The target is a bacterial Hsp20/alpha crystallin family protein: MDNPTNLFNDIKRTQKEMEHLFQHVFGHAHPLLRVPQGRWRPNVDVFECGENIVVLVELAGVEREDISVTFEDGKLHIGGIRKDIVPYKGRKYCQMEISYNEFERVVYLPNDVDVERITAKLNNGFVIIEAPKRNPEKPDGCQIKIR

The starting binder was a nanobody, with both chains numbered sequentially: EVQLVESGGGLVQPGGSLRLSCAASGRTSSIDAMAWFRQAPGQEREFVAGIIGDVNLKLYADSVRGRFTNSRDNSKNTLYLQMNSLRAEDTAVYYCAAGTEDSLRGIMRAESYDYWGQGTLVTVSS

Computed backbone of the complex, before any changes:
Amino acid sequence: MDNPTNLFNDIKRTQKEMEHLFQHVFGHAHPLLRVPQGRWRPNVDVFECGENIVVLVELAGVEREDISVTFEDGKLHIGGIRKDIVPYKGRKYCQMEISYNEFERVVYLPNDVDVERITAKLNNGFVIIEAPKRNPEKPDGCQIKIR
Amino acid sequence: EVQLVESGGGLVQPGGSLRLSCAASGRTSSIDAMAWFRQAPGQEREFVAGIIGDVNLKLYADSVRGRFTNSRDNSKNTLYLQMNSLRAEDTAVYYCAAGTEDSLRGIMRAESYDYWGQGTLVTVSS
């Protein structure tokens, strides 16, 4: 009989590999394939409003110093950690859906973004990243959608 | 007024590493961005790396991508540049710069920064 720790680690690795493949194909994690020690993926909207490209990243409960945002090669790499600092020990869960610990998301920006004027702010649990278009055209219209 | 002091420059062999520091003092609460620029002899200052906004959005010049890491100490207004895998073409005087939201015209442009350090020389030679 295999060591329970080795079997447990094998199952976790397989689940992580399947979740990664699922995200590649479908763009989101399947609920049954969520990996407890993996990096969770914050929800992100990318939209055009007027002459700007806007990226909204949903990061409720994440402190400013625990967020890392890097832009290179046309993409935003957003990472960090959401700490579980709520002071309730000995919890007995009836429902558990909030992800904690490390998160990571990569977001590709359109090629026409003027990255030299990019900005990033944290407001009410959202990271808001905004940059103007390098060669703007008149927009037909713009609506902001919150997922 | 903000004052910037760089340190950590020196002589290093190709493939080596250096860590530069830039300490900001004075009225630092107005700083929205900090960046590293460098200037080799006979060249204009060129952008190396920057940290922008209250979530520390990081940007890097293509020439240093993957080799240099920019970071900022939350408590001390200190900007760091970790330089790895150094090459001869990285030889330059490295300058720390700081700007306010009102002064930013382009994050990679030197004209956007109001405050500059004296510079620290980095020499990469065998």

All structures and outcomes here were predicted, not measured.

Round 1 changed the binder's valine 55 to arginine and asparagine 56 to aspartate, both in CDR2. Val55 had nestled against target Ala120, Lys121, Leu122 and Val127, while Asn56 grazed target Val69. The change was predicted to hurt binding badly. No reliable pose emerged, perhaps because a largely nonpolar patch accommodated charges poorly, and the starting design remained the parent.

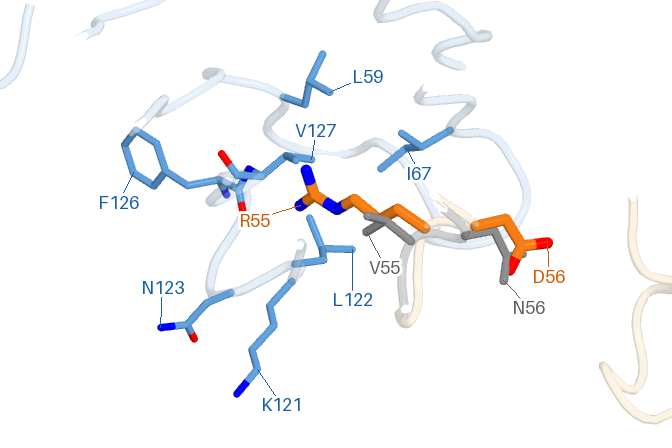
Valine 55 to arginine and asparagine 56 to aspartate, overlaid on the parent's pose near target Ile67, Lys121 and Leu122, with old side chains gray, new ones orange and target residues blue. These views use one predicted model apiece and draw its polar contacts as dashes; a bond that most other predictions lack is treated as absent in the text.

Round 2 changed leucine 59 to phenylalanine in CDR2 and glutamate 101 to isoleucine in CDR3. Leu59 had leaned on target Phe71 and Ile118; Glu101 had no stable contact. With these edits, predicted binding came out far weaker than the parent's. The complex could not be placed with confidence, possibly because the rigid ring crowded its neighbors.

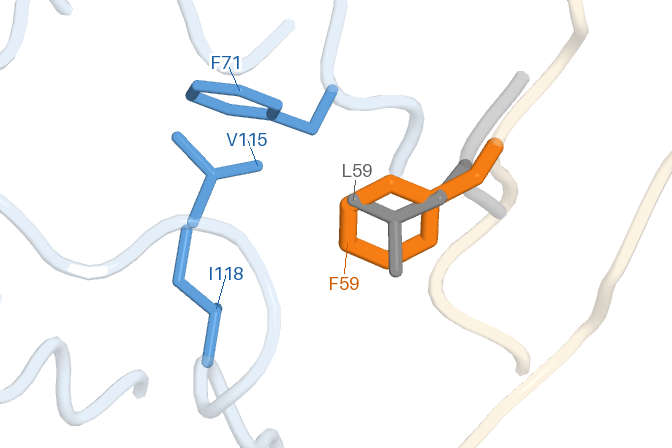
Leucine 59 to phenylalanine, with target Phe71, Val115 and Ile118.

Round 3 changed leucine 57 to tyrosine and lysine 58 to histidine in CDR2. Leu57 had touched target Val69, Thr70, Ile118 and Ala120. Lys58 had rested on target Thr70 and made backbone hydrogen bonds with Val69 and Phe71. The computed call was better, and this became the parent.

Tyr57 lay against target Val69, Phe71 and Ile118 and hydrogen-bonded to the Val115 backbone. His58 bonded to target Ser68 and kept the Val69 backbone link. Binder Asn56 also paired with that backbone, and binder Met108 gained a bond to target Glu116, though binder Leu59 left Phe71. Tyrosine probably suited the site by combining a nonpolar ring with a hydroxyl, but neither edit was tested alone.

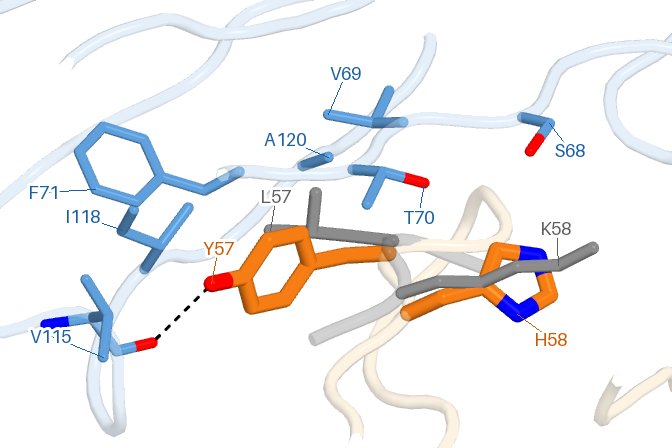
Leucine 57 to tyrosine and lysine 58 to histidine, with target Ser68, Val69, Phe71, Val115 and Ile118.

Round 4 changed aspartate 32 to tyrosine in CDR1 and arginine 105 to glycine in CDR3. Asp32 had no lasting contact, and Arg105 only brushed target Arg117. The change was predicted to be roughly neutral for binding, so the parent stood. Tyr32 reached target Lys121 and Gly105 still skimmed Arg117, suggesting that both positions were peripheral.

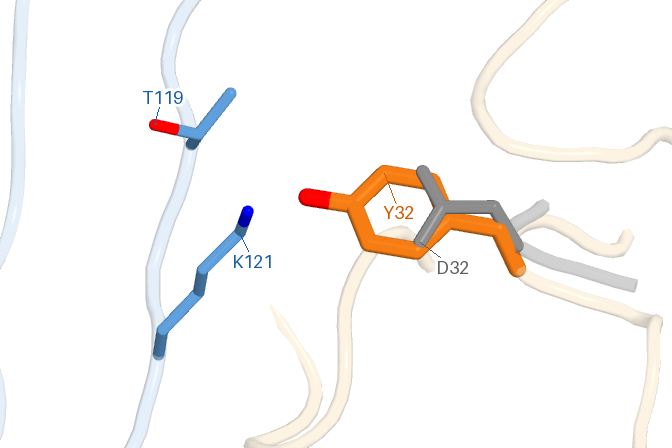
Aspartate 32 to tyrosine, with target Thr119 and Lys121.

Round 5 changed leucine 104 to proline and methionine 108 to leucine in CDR3. Leu104 had no steady partner, whereas Met108 lay against target Glu116 and bonded to it through its own backbone. Modelled binding came out weaker than the parent's. Pro104 made no stable contact, and Leu108 still touched Glu116 but lost the hydrogen bond. Either edit might have shifted the loop.

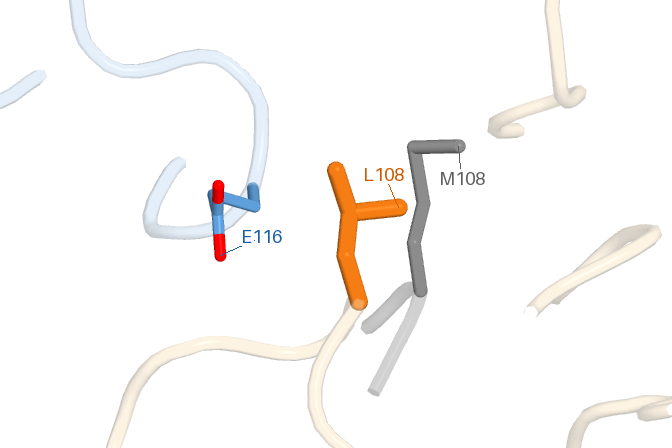
Methionine 108 to leucine, with target Glu116.

Round 6 changed isoleucine 52 to valine and tyrosine 57 to threonine in CDR2. Ile52 had grazed target Ile118, while Tyr57 covered Val69, Phe71 and Ile118 and bonded to the Val115 backbone. The predicted call was worse. Val52 remained marginal, Thr57 only skimmed the target, and binder Met108 lost its hydrogen bond. Threonine was probably too short to fill the space or reach Val115.

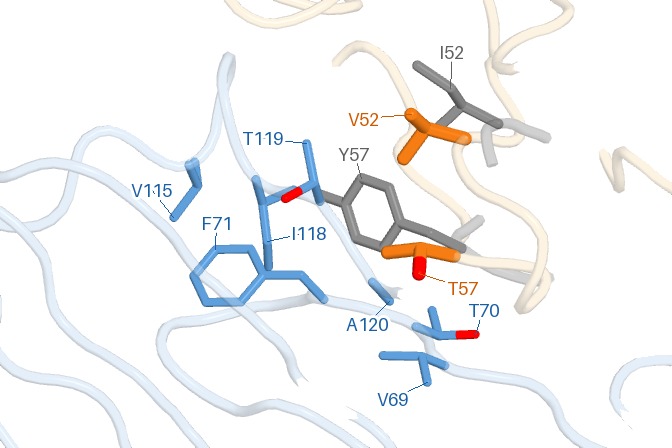
Tyrosine 57 to threonine and isoleucine 52 to valine, with target Val69, Phe71, Val115 and Ile118.

Round 7 changed asparagine 56 to valine and histidine 58 to glutamine. Both old residues had paired with target Val69's backbone; Asn56 also bonded to the Ile67 backbone, and His58 to Ser68. The change was predicted to hurt binding severely, and the pose became uncertain. Valine's side chain cannot hydrogen-bond, and glutamine may have been a poor geometric substitute for histidine.

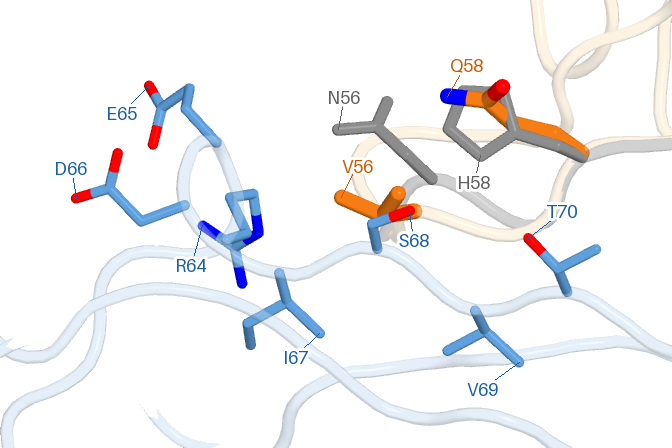
Asparagine 56 to valine and histidine 58 to glutamine, overlaid on the parent's pose near target Ile67, Ser68 and Val69.

Round 8 changed leucine 59 to isoleucine and arginine 105 to tyrosine. In this parent, Leu59 touched target Val115 and Glu116, and Arg105 grazed Arg117. Predicted binding came out far weaker, with no dependable pose. The old contacts did not explain so large a drop.

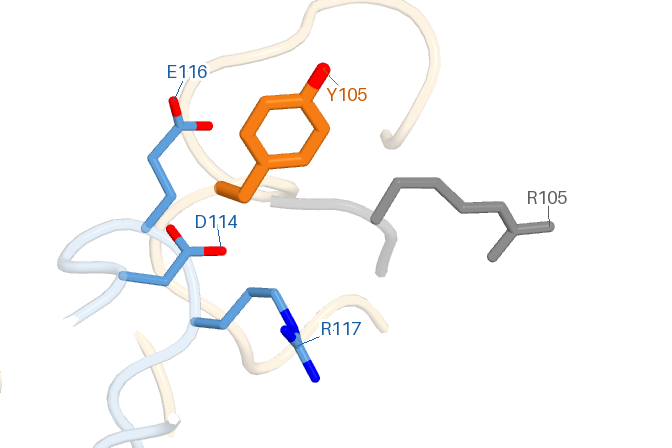
Arginine 105 to tyrosine, overlaid on the parent's pose near target Asp114, Glu116 and Arg117.

Round 9 changed aspartate 54 to glutamate in CDR2, again with leucine 59 to isoleucine. Asp54 had formed a salt bridge with target Arg64, touched Lys121 and bonded to the Leu122 backbone; Leu59 had met Val115 and Glu116. The computed call was worse. Glu54 kept the salt bridge but lost the Leu122 bond, perhaps through its extra length. Ile59 retained only Val115, and binder Ile107 lost its backbone bond to target Glu116. Since Ile59 allowed a pose here, it probably did not cause round 8's large drop alone.

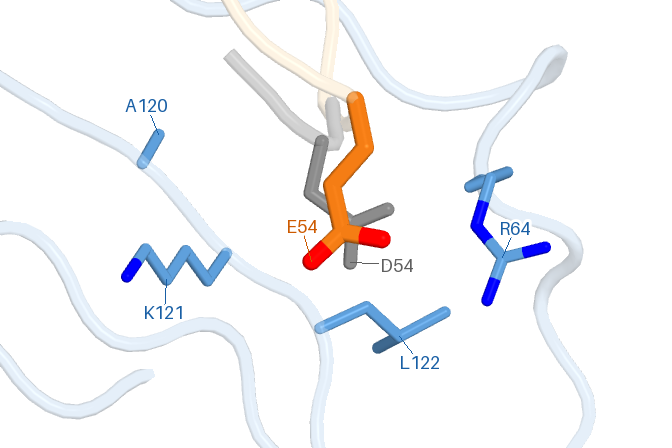
Aspartate 54 to glutamate, with target Arg64, Lys121 and Leu122.

Round 10 changed valine 55 to methionine and histidine 58 to phenylalanine. Val55 had sat among target Arg64, Ile67, Ala120 and Leu122, and His58 had bonded to Ser68 and Val69. The change was predicted to hurt binding greatly, leaving the placement unresolved. Methionine may have been too long, and phenylalanine's ring could not hydrogen-bond to Ser68.

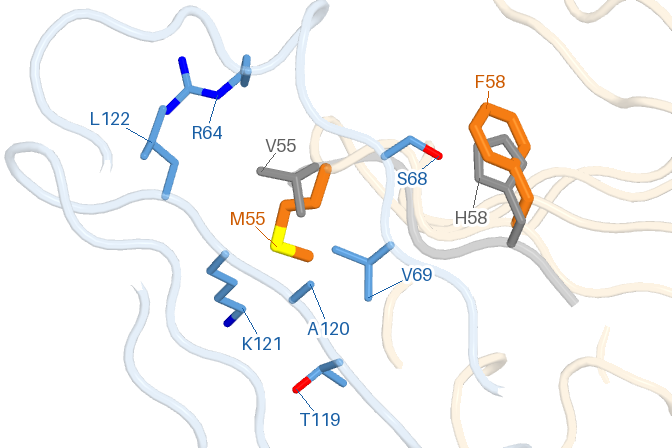
Valine 55 to methionine and histidine 58 to phenylalanine, overlaid on the parent's pose near target Ser68, Ala120 and Leu122.

Round 11 changed valine 55 to glutamate and leucine 59 to methionine. Val55 had occupied that same pocket, with Leu59 against target Val115 and Glu116. Expected binding came out far weaker than the parent's, without a trustworthy pose. Burying a carboxylate was plausibly costly, even with target Arg64 nearby.

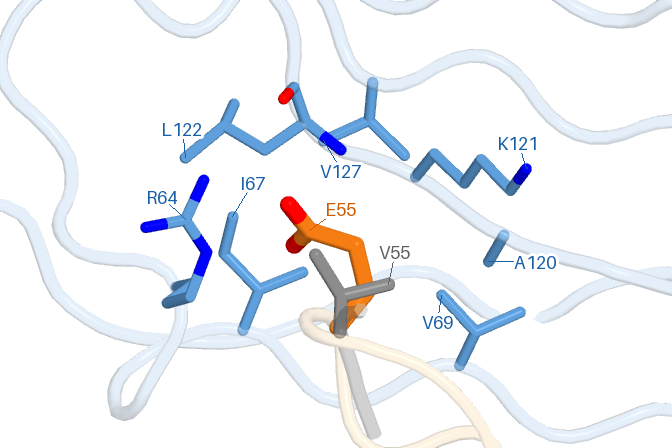
Valine 55 to glutamate, overlaid on the parent's pose near target Arg64, Ile67, Ala120 and Leu122.

Round 12 changed aspartate 32 to tyrosine and, in CDR3, isoleucine 107 to arginine. Asp32 had no stable contact; Ile107 had touched target Glu116 and paired with its backbone. The predicted call was better, making this the parent.

Arg107 hydrogen-bonded to the backbones of target Glu116 and Ile118 and lay along Arg117. Binder Asn56 gained a bond to the target's Glu65 backbone, while binder Tyr57 left Phe71 and Met108 lost its hydrogen bond. Tyr32 made no steady contact, so arginine's reach and hydrogen-bond donors seemed the likelier explanation, although the edit was not isolated.

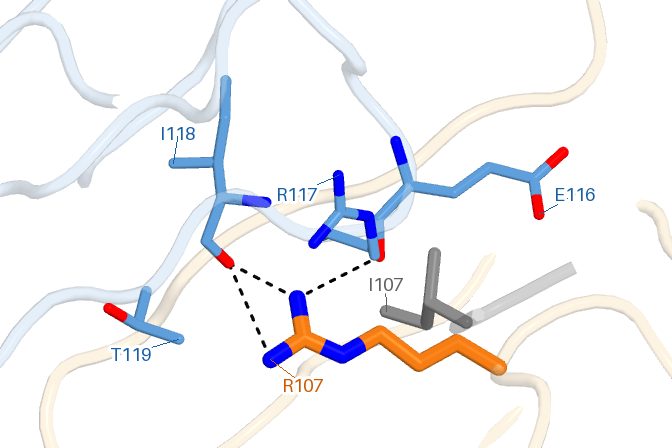
Isoleucine 107 to arginine, with target Glu116, Arg117 and Ile118.

Round 13 changed valine 55 to isoleucine and arginine 107 to lysine. Val55 had touched target Ile67, Ala120, Lys121 and Leu122, while Arg107 spanned Glu116 to Ile118. The change was predicted to hurt binding. Ile55 traded Lys121 and Leu122 for Arg64 and Val127, and Lys107 held only Glu116, though binder Met108 regained its bond. Even one extra carbon may have disturbed the pocket, and lysine lacks arginine's broad hydrogen-bonding tip.

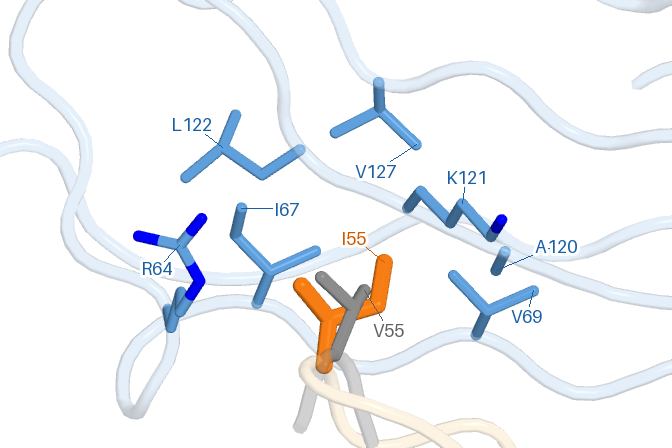
Valine 55 to isoleucine, with target Arg64, Ile67, Ala120, Leu122 and Val127.

Round 14 changed leucine 104 to proline and glycine 106 to lysine, CDR3 positions that had lacked stable contacts. With these edits, predicted binding came out stronger, and the variant became the parent.

Lys106 formed a salt bridge with target Asp114 and lay along Glu116 and Arg117, while Pro104 met Arg117 and Thr119. Binder Arg107 exchanged its earlier contacts for backbone pairing with target Glu116, to which binder Met108 also bonded again. Lysine likely complemented this loop's acidic residues. Proline had made no steady contact in round 5, so any contribution probably depended on its neighbors.

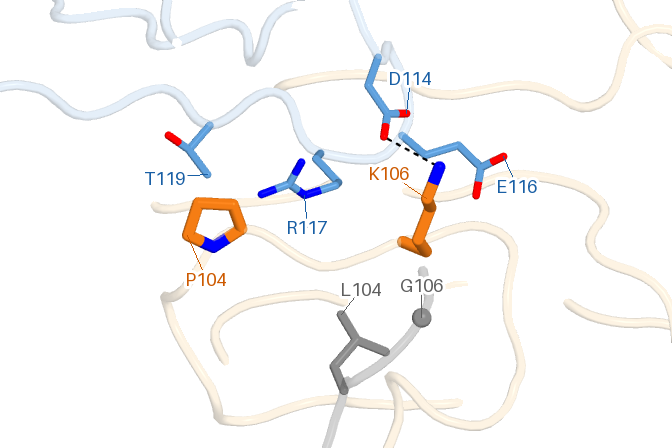
Glycine 106 to lysine and leucine 104 to proline, with target Asp114, Glu116, Arg117 and Thr119.

Round 15 changed glycine 53 to threonine and valine 55 to glutamine in CDR2. Gly53 had brushed target Ala120, and Val55 had fitted among Arg64, Ile67, Ala120, Lys121 and Leu122. The computed call was far worse, and no convincing pose appeared. Glutamine was probably too long and polar, and threonine may have restricted the loop.

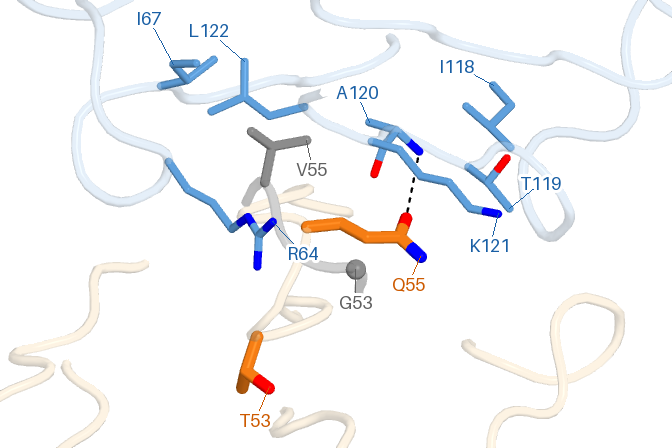
Valine 55 to glutamine and glycine 53 to threonine, overlaid on the parent's pose near target Ile67, Ala120 and Leu122.

Round 16 changed valine 55 to tryptophan and asparagine 56 to valine. Val55 had filled its pocket, and Asn56 had bonded to the backbones of target Ile67 and Val69. The change was predicted to hurt binding sharply. Trp55 found no stable contact, presumably being too bulky. Val56 touched target Ile67 and Ala120 and kept the Val69 pairing, but binder His58 lost Ser68 and Thr70, and binder Leu59 lost Val115.

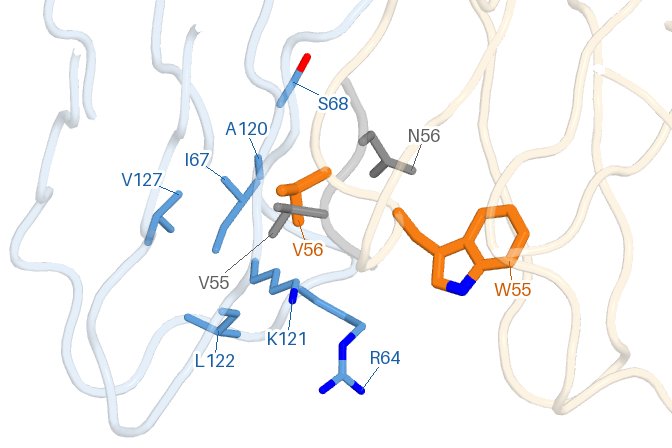
Asparagine 56 to valine and valine 55 to tryptophan, with target Ile67, Ala120 and Leu122.

Round 17 changed tyrosine 57 to tryptophan and leucine 59 to serine. Tyr57 had covered target Val69, Thr70 and Ile118 and bonded to the backbone of Val115, a residue Leu59 also touched. Modelled binding came out far weaker than the parent's, with no settled pose. Tryptophan lacks tyrosine's hydroxyl and may not have fitted, while serine offered little nonpolar surface.

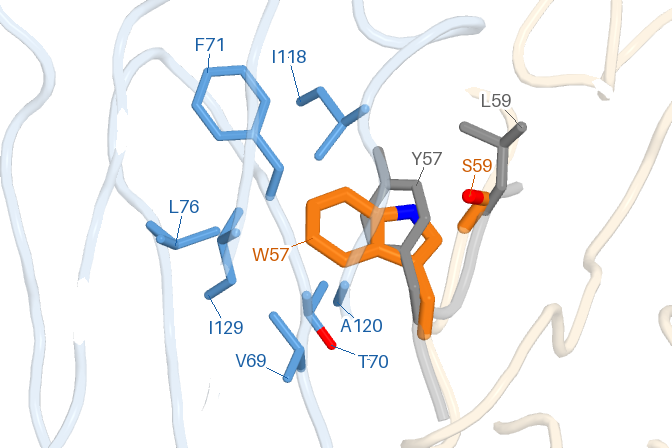
Tyrosine 57 to tryptophan and leucine 59 to serine, overlaid on the parent's pose near target Val69, Phe71 and Ile118.

The best design came from round 14 and carried Tyr32, Tyr57, His58, Pro104, Lys106 and Arg107. It was predicted to bind far better than the start, with moderate confidence in its interface: EVQLVESGGGLVQPGGSLRLSCAASGRTSSIYAMAWFRQAPGQEREFVAGIIGDVNYHLYADSVRGRFTNSRDNSKNTLYLQMNSLRAEDTAVYYCAAGTEDSPRKRMRAESYDYWGQGTLVTVSS

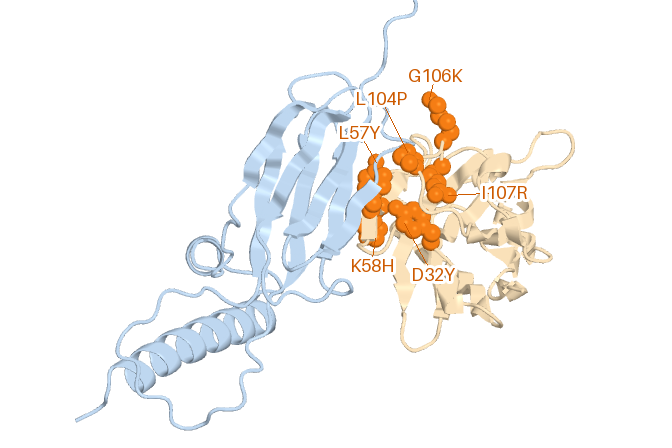
The final complex, with the target pale blue, the binder pale orange and the changed side chains as orange spheres.

The predictions favored a binder whose CDR2 followed the target's Ile67 to Thr70 strand while CDR3 held its Asp114 to Ile118 loop. In CDR2, they favored a short acid at 54 facing target Arg64, and a small nonpolar valine at 55 beside Ala120 and Leu122. Next came hydrogen-bonding asparagine at 56 and histidine at 58, tyrosine at 57 reaching the target's Val115 backbone, and leucine at 59. In CDR3, they favored proline at 104 together with lysine at 106 near target Asp114, followed by arginine at 107 and methionine at 108 with backbone bonds to Glu116.

Because edits came in pairs, these individual preferences remained inferences. The predictions argued most consistently against larger or charged residues at binder position 55 and against replacing Leu59. They also disfavored swapping Tyr57 for a much smaller or larger residue, or giving up the side-chain hydrogen bonds at 56 and 58.